# Nanobody variants against a START-like domain-containing protein

The target, a START-like domain-containing protein: MKKQQLIIEHELKCNSPNIIWDLLSTDSGLTRWLADDVKQQGDKLTFTWGEVWKHHEIRTATIVKNIKLKCIRIKWDDEEGTDSYFELRLEKGHITNDYVLTIIDFAWEDELESIRAIWNDNLTRLRLTCGI

The starting nanobody binder, numbered sequentially along its chain: QLQLVESGGGLVQAGGSMRLSCAASGSISNSLIGWHRQAPGKQRELVAWIFLDHANYEDSVKGRFTISRDNTKNTVYLQMNSLKVEDTAVYYCARIVHGFWVADYWGQGTQVTVSS

This is the structural model for those sequences.
């Protein structure tokens, strides 16, 4: 059984690519919108959702591509050996001059709608909390 | 579309036992399933969850409640022993999306009332 690719494109309100890139590519940046906590050690990332001293989920990942101001690709350690990953891609719009965040993820067919809704909630958090 | 249906609630005396069932309309063998409860006037709280062979419990129920799964029946169980009046609540099961900690499907709930 194989996960299906999910692509979300989101226009950003921020004109500073360095501010955007920090939010996409650093553990402190990702902690503001994508998870409740993210810690980086080398190329390893540890994501935490929930309350650390109560119920929570921890998921570890490896950064497999990091091209400044362009893209960061992250492979979940529990998906090693599969084609699945997630990627945050930053591009400047051709005509509008707006930056566009492209999210590439992979999900089981019965989770596609849920994963899309989760990313939309994360993007709402990005906008409301981080101003972009 | 996953559907979750709880059953097994009712009235039980303090110190008693009860087993709740959460029947799923499809396979949940690779799903994270949580039992939550909402007591009158309180927020809904997660009390136990199971993912693959791993289970976790809220401190107040640890040692008294056991979550288990029967994949052949697409059912998750909550065995509740040594029940206390403070365990009185509506109990809900939910699928929690693995790696995001977000409940995307909820059951309708089953009432558990523990009388002294």
């Amino acid at each position: 059984m194989k996960k299906q690719q999910l692509i979300i494109e989101h226009e950003l309100k921020c004109n500073s690519p360095n501010i955007i890139w920090d939010l996409l590519s650093t553990d402190s940046g990702l902690t503001r919108w994508l998870a409740d906590d993210v810690k980086q050690q080398g190329d390893k990332l540890t994501f935490t959702w929930g309350e650390v001293w109560k119920h929570h989920e921890i998921r570890t990942a490896t950064i497999v591509k990091n091209i400044k101001l362009k893209c960061i690709r992250i492979k979940w350690d529990d998906e090693e050996g599969t084609d699945s990953y997630f990627e945050l891609r930053l591009e400047k719009g051709h005509i509008t001059n707006d930056y566009v965040l492209t999210i590439i993820d992979f999900a089981w067919e019965d989770e596609l709608e849920s994963i899309r809704a989760i990313w939309n909630d994360n993007l709402t958090r990005l906008r409301l909390t981080c101003g972009i | 579309q996953l559907q979750l249906v709880e059953s097994g609630g009712g009235l039980v005396q303090a110190g008693g036992s009860m087993r709740l069932s959460c029947a799923a309309s499809g396979s949940i063998s690779n799903s994270l399933i949580g039992w939550h409860r909402q007591a009158p006037g309180k927020q809904r709280e997660l009390v136990a969850w199971i993912f693959l062979d791993h289970a976790n419990y809220e401190d107040s129920v640890k040692g008294r409640f056991t979550i288990s799964r029967d994949n052949t029946k697409n059912t998750v169980y909550l065995q509740m022993n040594s029940l206390k009046v403070e365990d009185t609540a509506v109990y809900y099961c939910a699928r929690i999306v693995h790696g995001f900690w977000v409940a995307d499907y909820w059951g309708q709930g089953t009432q558990v009332t523990v009388s002294s």

All structures and changes in binding described here are computed predictions, untested by measurement.

## Gly99Leu

Binder Gly99, in the CDR3 loop, hydrogen-bonds through its backbone to target Glu57. What happens when it becomes leucine?

The mutation is predicted to destabilize the complex severely, and no reliable bound pose emerges. A branched, nonpolar side chain may suit these partly polar surroundings poorly. The starting design remains the template, the best design so far, on which each candidate is built.

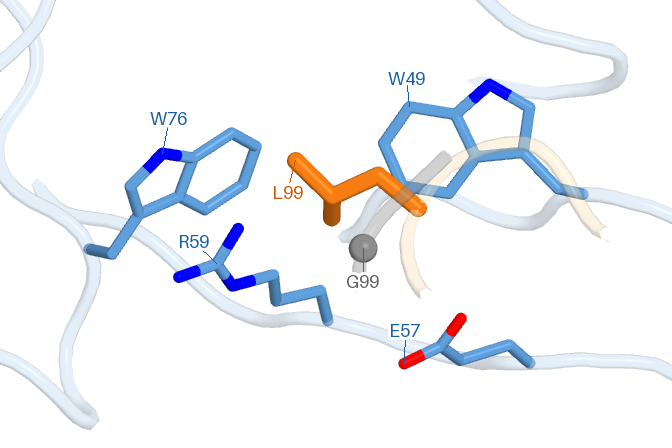
Gly99Leu overlaid on the template's pose, with the old residue in gray, the new one in orange, and target Trp49, Glu57, Arg59 and Trp76 in blue. The close-ups each come from a single predicted structure, whose polar contacts are dashed; a bond that most other predictions lack is treated as absent in the text.

## Glu58Ala/His98Tyr

Binder Glu58, in CDR2, hydrogen-bonds to target His55, while binder His98 lies against target Glu57 and hydrogen-bonds to it. How do alanine and tyrosine fare in their places?

Predicted affinity decreases, and the binder's placement becomes uncertain. Lost hydrogen bonds could be responsible, but neither mutation can be singled out.

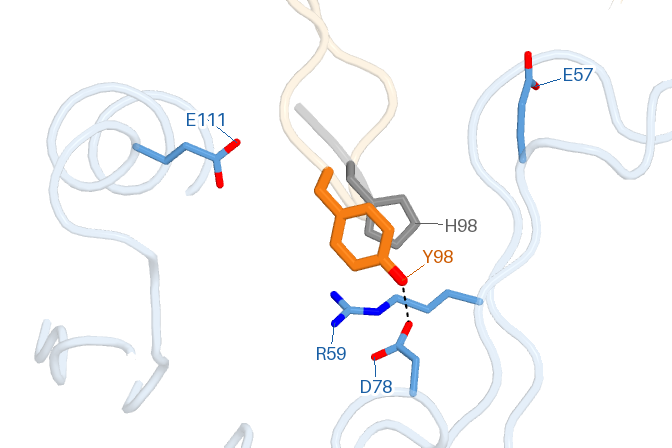
His98Tyr with target Glu57, Arg59, Asp78 and Glu111.

## Tyr57Asn

Binder Tyr57, in CDR2, only grazes target His55. What does a smaller, polar asparagine do here?

It is predicted to weaken binding and leaves the pose unresolved. So faint a contact hardly explains this, though the ring may help support the binder's own loop.

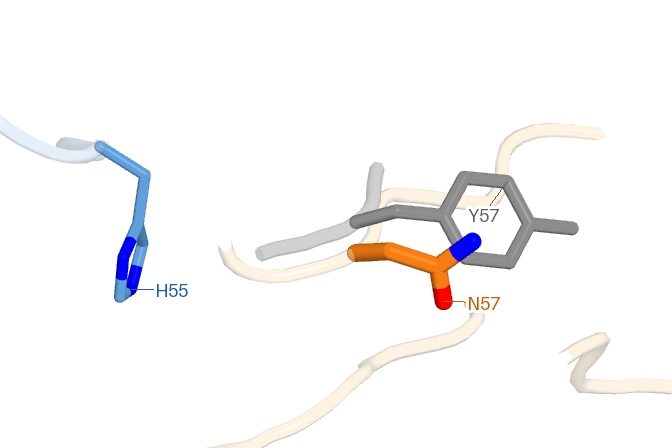
Tyr57Asn with target His55.

## Trp49Ala

Binder Trp49, in CDR2, rests against target His55 and hydrogen-bonds to it. What follows from trimming it to alanine?

The change is computed to be highly unfavorable, with no dependable model of the complex. Alanine has neither the indole's broad surface nor its hydrogen-bond donor, and either loss could matter.

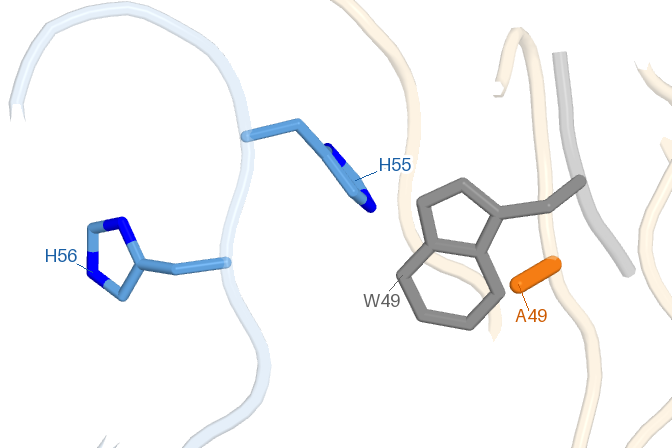
Binder Trp49Ala with target His55 and His56.

## Phe100Asn

Binder Phe100, in CDR3, lies against Ile115 and Ile118 on a target helix. How does asparagine compare?

Predicted affinity decreases sharply, and the candidate finds no clear position on the target. A small polar amide is probably a poor partner for the isoleucines that the ring covers.

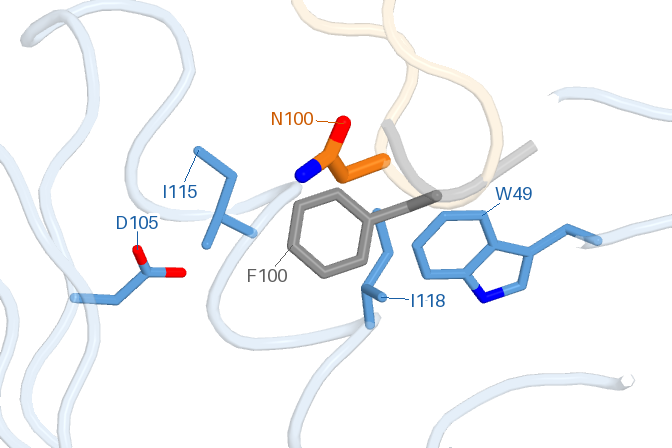
Phe100Asn with target Trp49, Asp105, Ile115 and Ile118.

## Glu58Tyr/Arg95Asn

Binder Glu58 hydrogen-bonds to target His55. Binder Arg95, in CDR3, forms a salt bridge with target Asp110 and hydrogen-bonds to its backbone. What if they become tyrosine and asparagine?

The pair is predicted to impair binding greatly, leaving no trustworthy pose. Short, neutral asparagine cannot keep the salt bridge, a plausible cause, although the tyrosine may contribute.

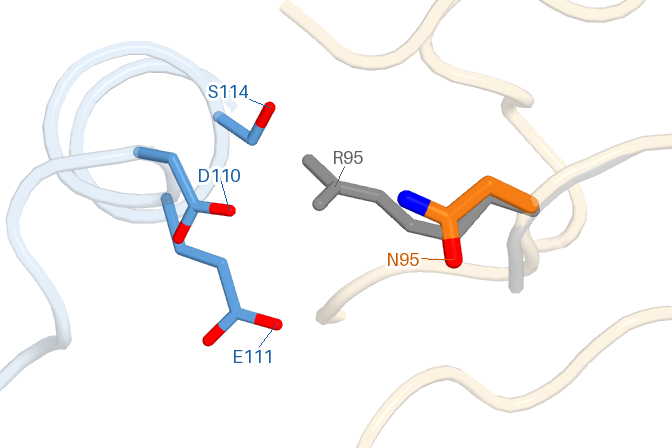
Arg95Asn overlaid on the template's pose, with target Asp110, Glu111 and Ser114.

## Val97Leu/Gly99Asn

Binder Val97 touches target Ile118, and the backbone of binder Gly99 hydrogen-bonds to target Glu57. What comes of enlarging them to leucine and asparagine?

Together they are predicted to stabilize the complex, and this candidate becomes the template. Leu97 lies along target Glu111, Ser114 and Ile115. Asn99 also touches target Ile115, and it hydrogen-bonds to a target strand at Asp105 and the backbone of Phe106.

Elsewhere, binder Phe100 gains contact with target Trp119, binder His98 parts from target Glu57, and the binder's framework Leu46 loses its backbone hydrogen bond to target His55. The loop seems to settle differently, with an amide meeting the strand's polar groups and a longer nonpolar side chain covering the helix. Neither mutation can take the credit alone.

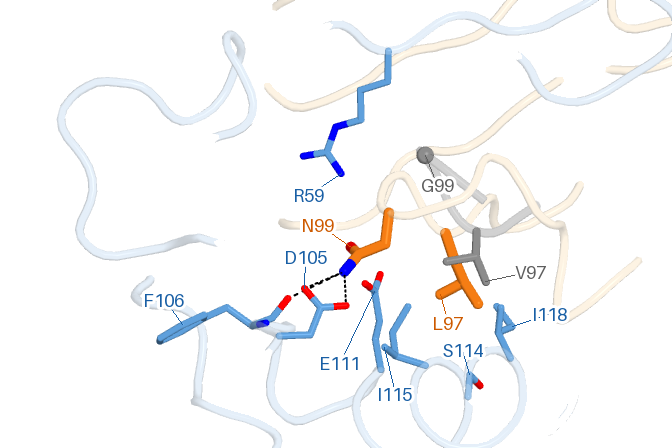
Val97Leu/Gly99Asn with target Asp105, Phe106, Glu111, Ser114 and Ile115.

## Ser31Asp/Asn99Leu

Binder Ser31, in CDR1, brushes target Glu111, while binder Asn99 bonds to target Asp105 and Phe106. How does the complex respond to aspartate and leucine here?

This combination is computed to be strongly unfavorable and yields no credible pose. Leucine cannot reproduce the amide's hydrogen bonds, and aspartate may be repelled by target Glu111.

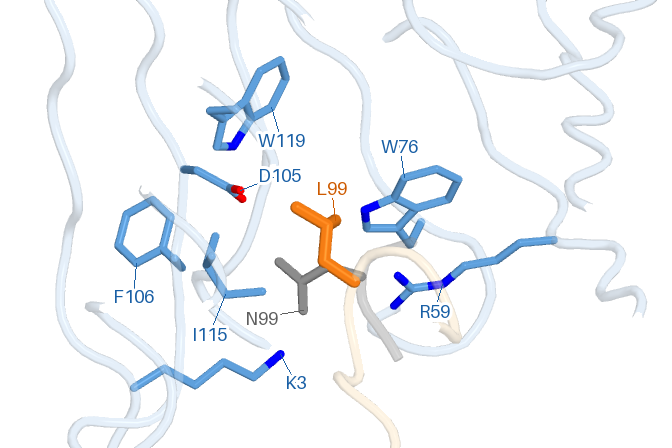
Asn99Leu with target Arg59, Trp76, Asp105, Phe106 and Ile115.

## Asn99Arg

The partners of binder Asn99 include the acidic target Asp105. What does positively charged arginine do in its place?

It is predicted to weaken binding drastically, and the bound arrangement is unclear. Despite its complementary charge, arginine is probably too long for the hydrogen-bond geometry that asparagine achieves.

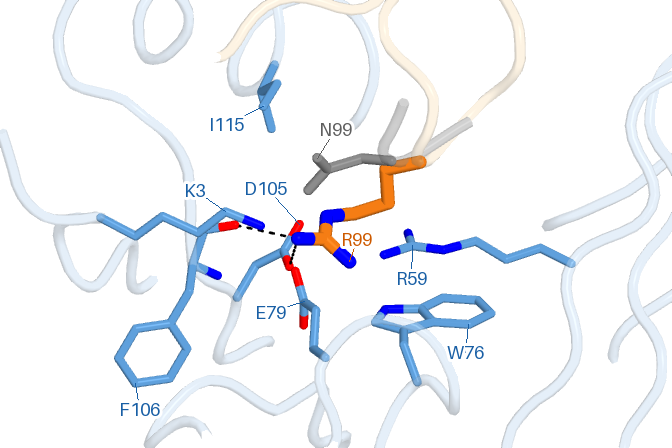
Asn99Arg with target Lys3, Arg59, Glu79, Asp105 and Phe106.

## Arg95Gln/Phe100Lys

Binder Arg95 pairs with target Asp110, and binder Phe100 sits against target Trp49, Ile118 and Trp119. What is the effect of glutamine and lysine?

A large decrease in predicted affinity follows, with no settled pose. Losing the salt bridge and placing a charge among nonpolar residues could each be costly.

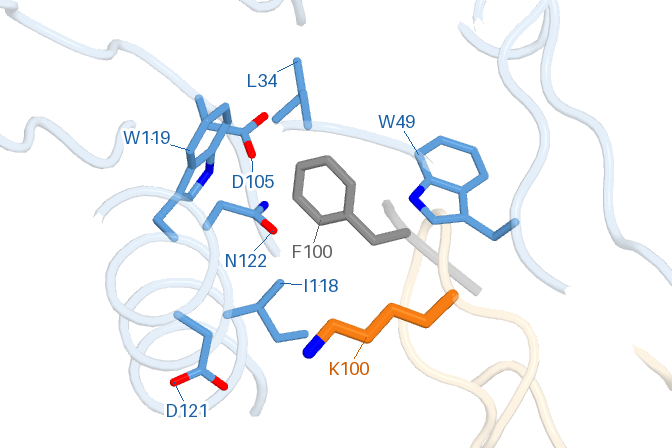
Phe100Lys overlaid on the template's pose, with target Leu34, Trp49, Ile118 and Trp119.

## Leu97Lys/Asn99Leu

Binder Leu97 contacts target Glu111, Ser114 and Ile115, and binder Asn99 bonds to the target strand. How do lysine and leucine perform at these positions?

They are predicted to destabilize the complex greatly, and new contacts cannot be assigned reliably. The result echoes the other Leu99 candidates, so the lysine's own effect is unknown.

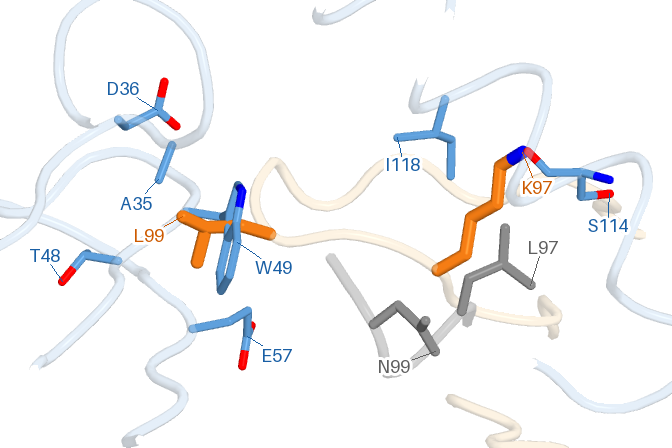
Leu97Lys/Asn99Leu overlaid on the template's pose, with target Asp36, Trp49, Glu57, Ser114 and Ile118.

## Asn30Ile/Phe51Tyr

Binder Asn30, in CDR1, touches target Trp108 and hydrogen-bonds to it through the binder backbone. Binder Phe51, in CDR2, has no consistent target partner. What do isoleucine and tyrosine change?

The pair is predicted to strengthen binding greatly, and both mutations join the template. Ile30 nestles against target Met1 and Trp108, while Tyr51 lightly brushes target Lys3 and Trp108. Isoleucine plausibly suits that nonpolar patch better than an amide, and tyrosine offers a hydroxyl near the lysine, but their contributions cannot be separated.

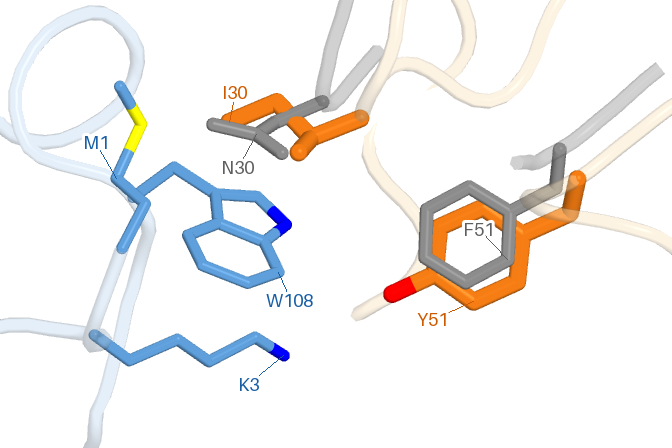
Asn30Ile/Phe51Tyr with target Met1, Lys3 and Trp108.

## Trp101Tyr/Asp104Thr

In CDR3, binder Trp101 leans on target Trp49 and Glu57, and binder Asp104 hydrogen-bonds to target Ser114. What happens with tyrosine and threonine instead?

Predicted affinity decreases steeply, and the binder has no well-defined placement. The smaller ring may cover too little surface, or threonine may fail to keep the bond to the serine.

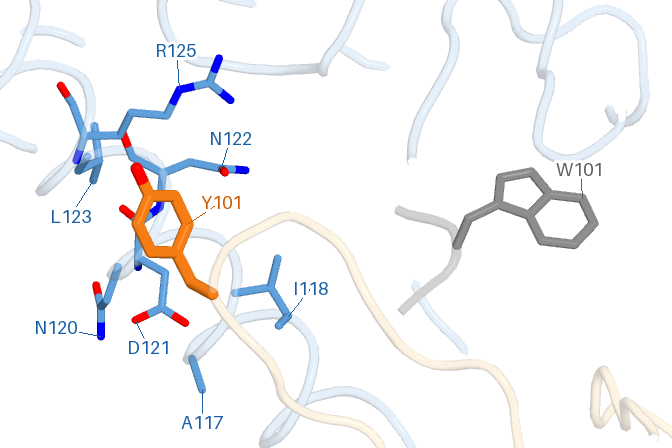
Trp101Tyr overlaid on the template's pose, with target Ile118, Asp121, Asn122 and Arg125.

## Trp49Ala/Phe100Tyr

Binder Trp49 now only skims target His56, while binder Phe100 sits among target Trp49, Ile115, Ile118 and Trp119. What results from alanine at the first position and tyrosine at the second?

The candidate is computed to be very unfavorable and lacks a convincing pose. Burying a hydroxyl may carry a cost, but Trp49Ala alone is strongly unfavorable in the starting design, so tyrosine cannot be judged separately.

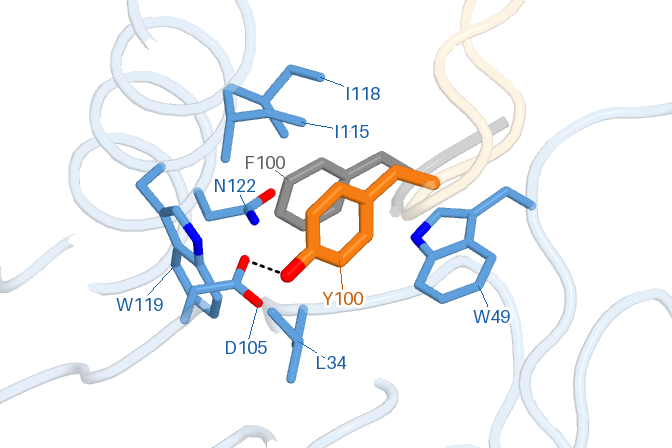
Phe100Tyr with target Trp49, Ile115, Ile118, Trp119 and Asn122.

## Trp49Thr

What if binder Trp49, with its glancing contact to target His56, changes on its own to threonine?

This is predicted to impair binding. Thr49 makes no lasting contact with the target. Since little direct contact is lost, the indole may also help to brace nearby binder residues.

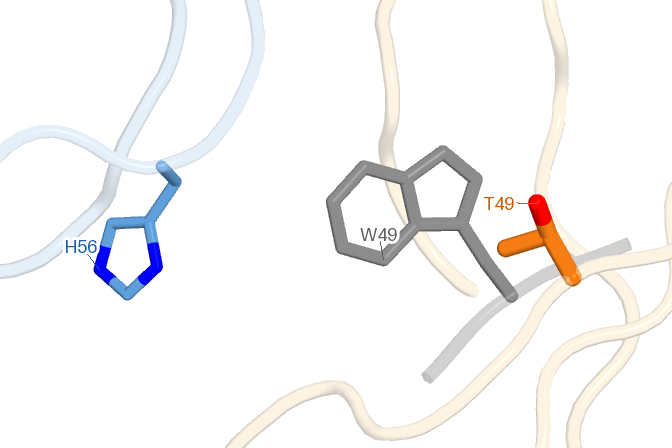
Binder Trp49Thr with target His56.

## His98Ile

In the current template, binder His98 touches target Arg59 and Asp78 and hydrogen-bonds to the latter. How does nonpolar isoleucine fare?

Predicted affinity increases, and the mutation is carried forward. Ile98 stays against target Arg59 but gives up Asp78. Binder Tyr51 now touches that aspartate and hydrogen-bonds to target Lys3, and binder Trp49 hydrogen-bonds to the backbone of target His56. Isoleucine may suit the arginine's hydrocarbon stem while letting CDR2 settle closer.

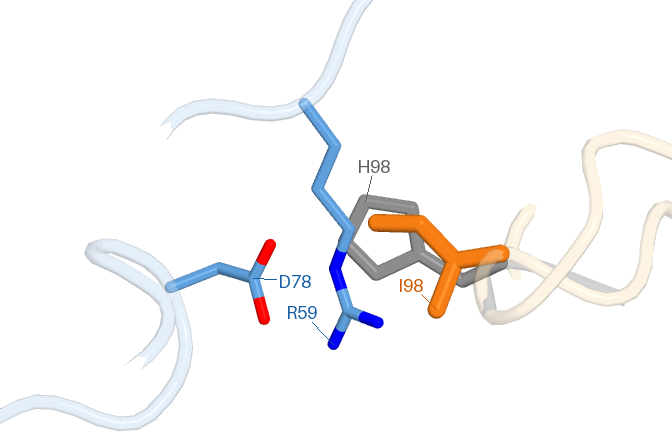
His98Ile with target Arg59 and Asp78.

## His54Asp

Binder His54, in CDR2, has no persistent contact with the target. What does a negatively charged aspartate do there?

Predicted affinity is essentially unchanged, and the template keeps histidine. Asp54 likewise finds no regular partner, suggesting that this position lies outside the interface.

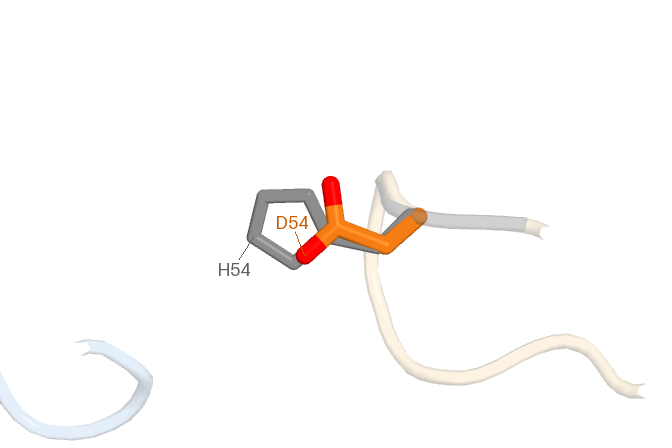
His54Asp, with no target residue close enough to be drawn.

## Leu97Phe/Phe100Leu

Binder Leu97 meets target Glu111, Ser114 and Ile115, and binder Phe100 meets target Ile115, Ile118, Trp119 and Asn122. What happens when the two side chains trade places?

The exchange is predicted to weaken binding severely, leaving the pose in doubt. Both positions remain nonpolar, so shape probably matters: the ring may crowd position 97, or leucine may underfill the space at 100.

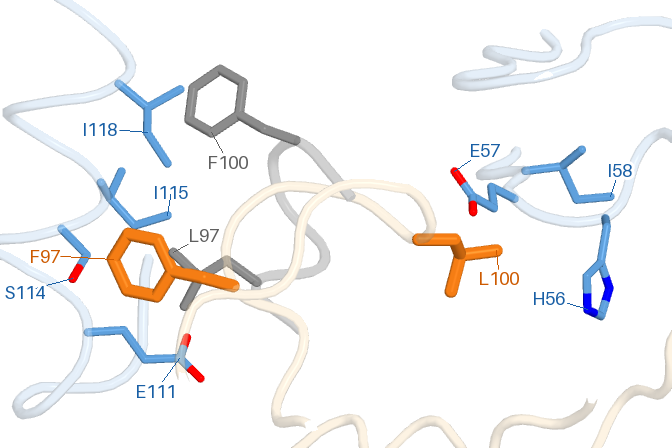
Leu97Phe/Phe100Leu overlaid on the template's pose, with target Glu57, Glu111, Ser114, Ile115 and Ile118.

## Asn30Ile/Phe51Tyr/Val97Leu/His98Ile/Gly99Asn

The best design of the series carries these five mutations. Together they are predicted to improve binding greatly over the start, and the modelled interface is well defined.

Its sequence: QLQLVESGGGLVQAGGSMRLSCAASGSISISLIGWHRQAPGKQRELVAWIYLDHANYEDSVKGRFTISRDNTKNTVYLQMNSLKVEDTAVYYCARILINFWVADYWGQGTQVTVSS

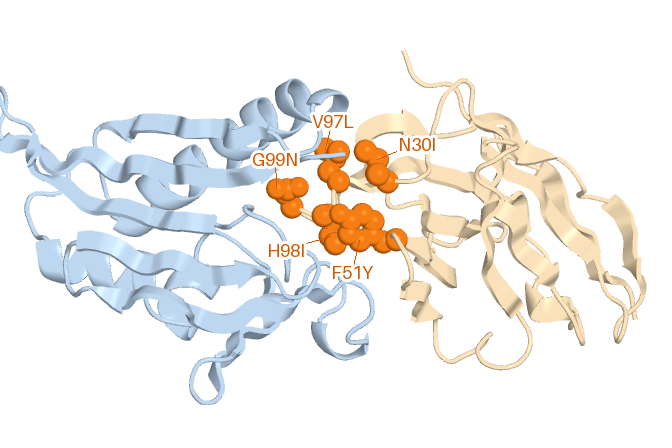
The whole final complex, with the target in pale blue, the binder in pale orange and the side chains that differ from the start as orange spheres.

## What this target wants from a binder

The predictions favor a CDR3 that covers the target helix with well-fitted nonpolar side chains: leucine at binder position 97, phenylalanine at 100 against target Ile115, Ile118 and Trp119, and valine at 102, which no candidate varies. Beside them, binder position 99 favors a compact amide that bonds to target Asp105 and the Phe106 backbone, and 98 favors isoleucine against target Arg59.

Binder Arg95 pairs with target Asp110, binder Asp104 bonds to target Ser114, and binder Trp101 covers target Trp49, Glu57 and Ile58. These look worth keeping, although each is changed only alongside another mutation. Beyond CDR3, the predictions favor binder Ile30 against target Met1 and Trp108 together with binder Tyr51 bonding to target Lys3, and a tryptophan retained at binder position 49.

The changes to avoid in the binder, by these predictions, are leucine or arginine at 99, a small polar residue at 100, a small side chain at 49 and asparagine at 57. Combinations that remove the charge at 95, add one at 100, or exchange the residues at 97 and 100 are also computed to be unfavorable.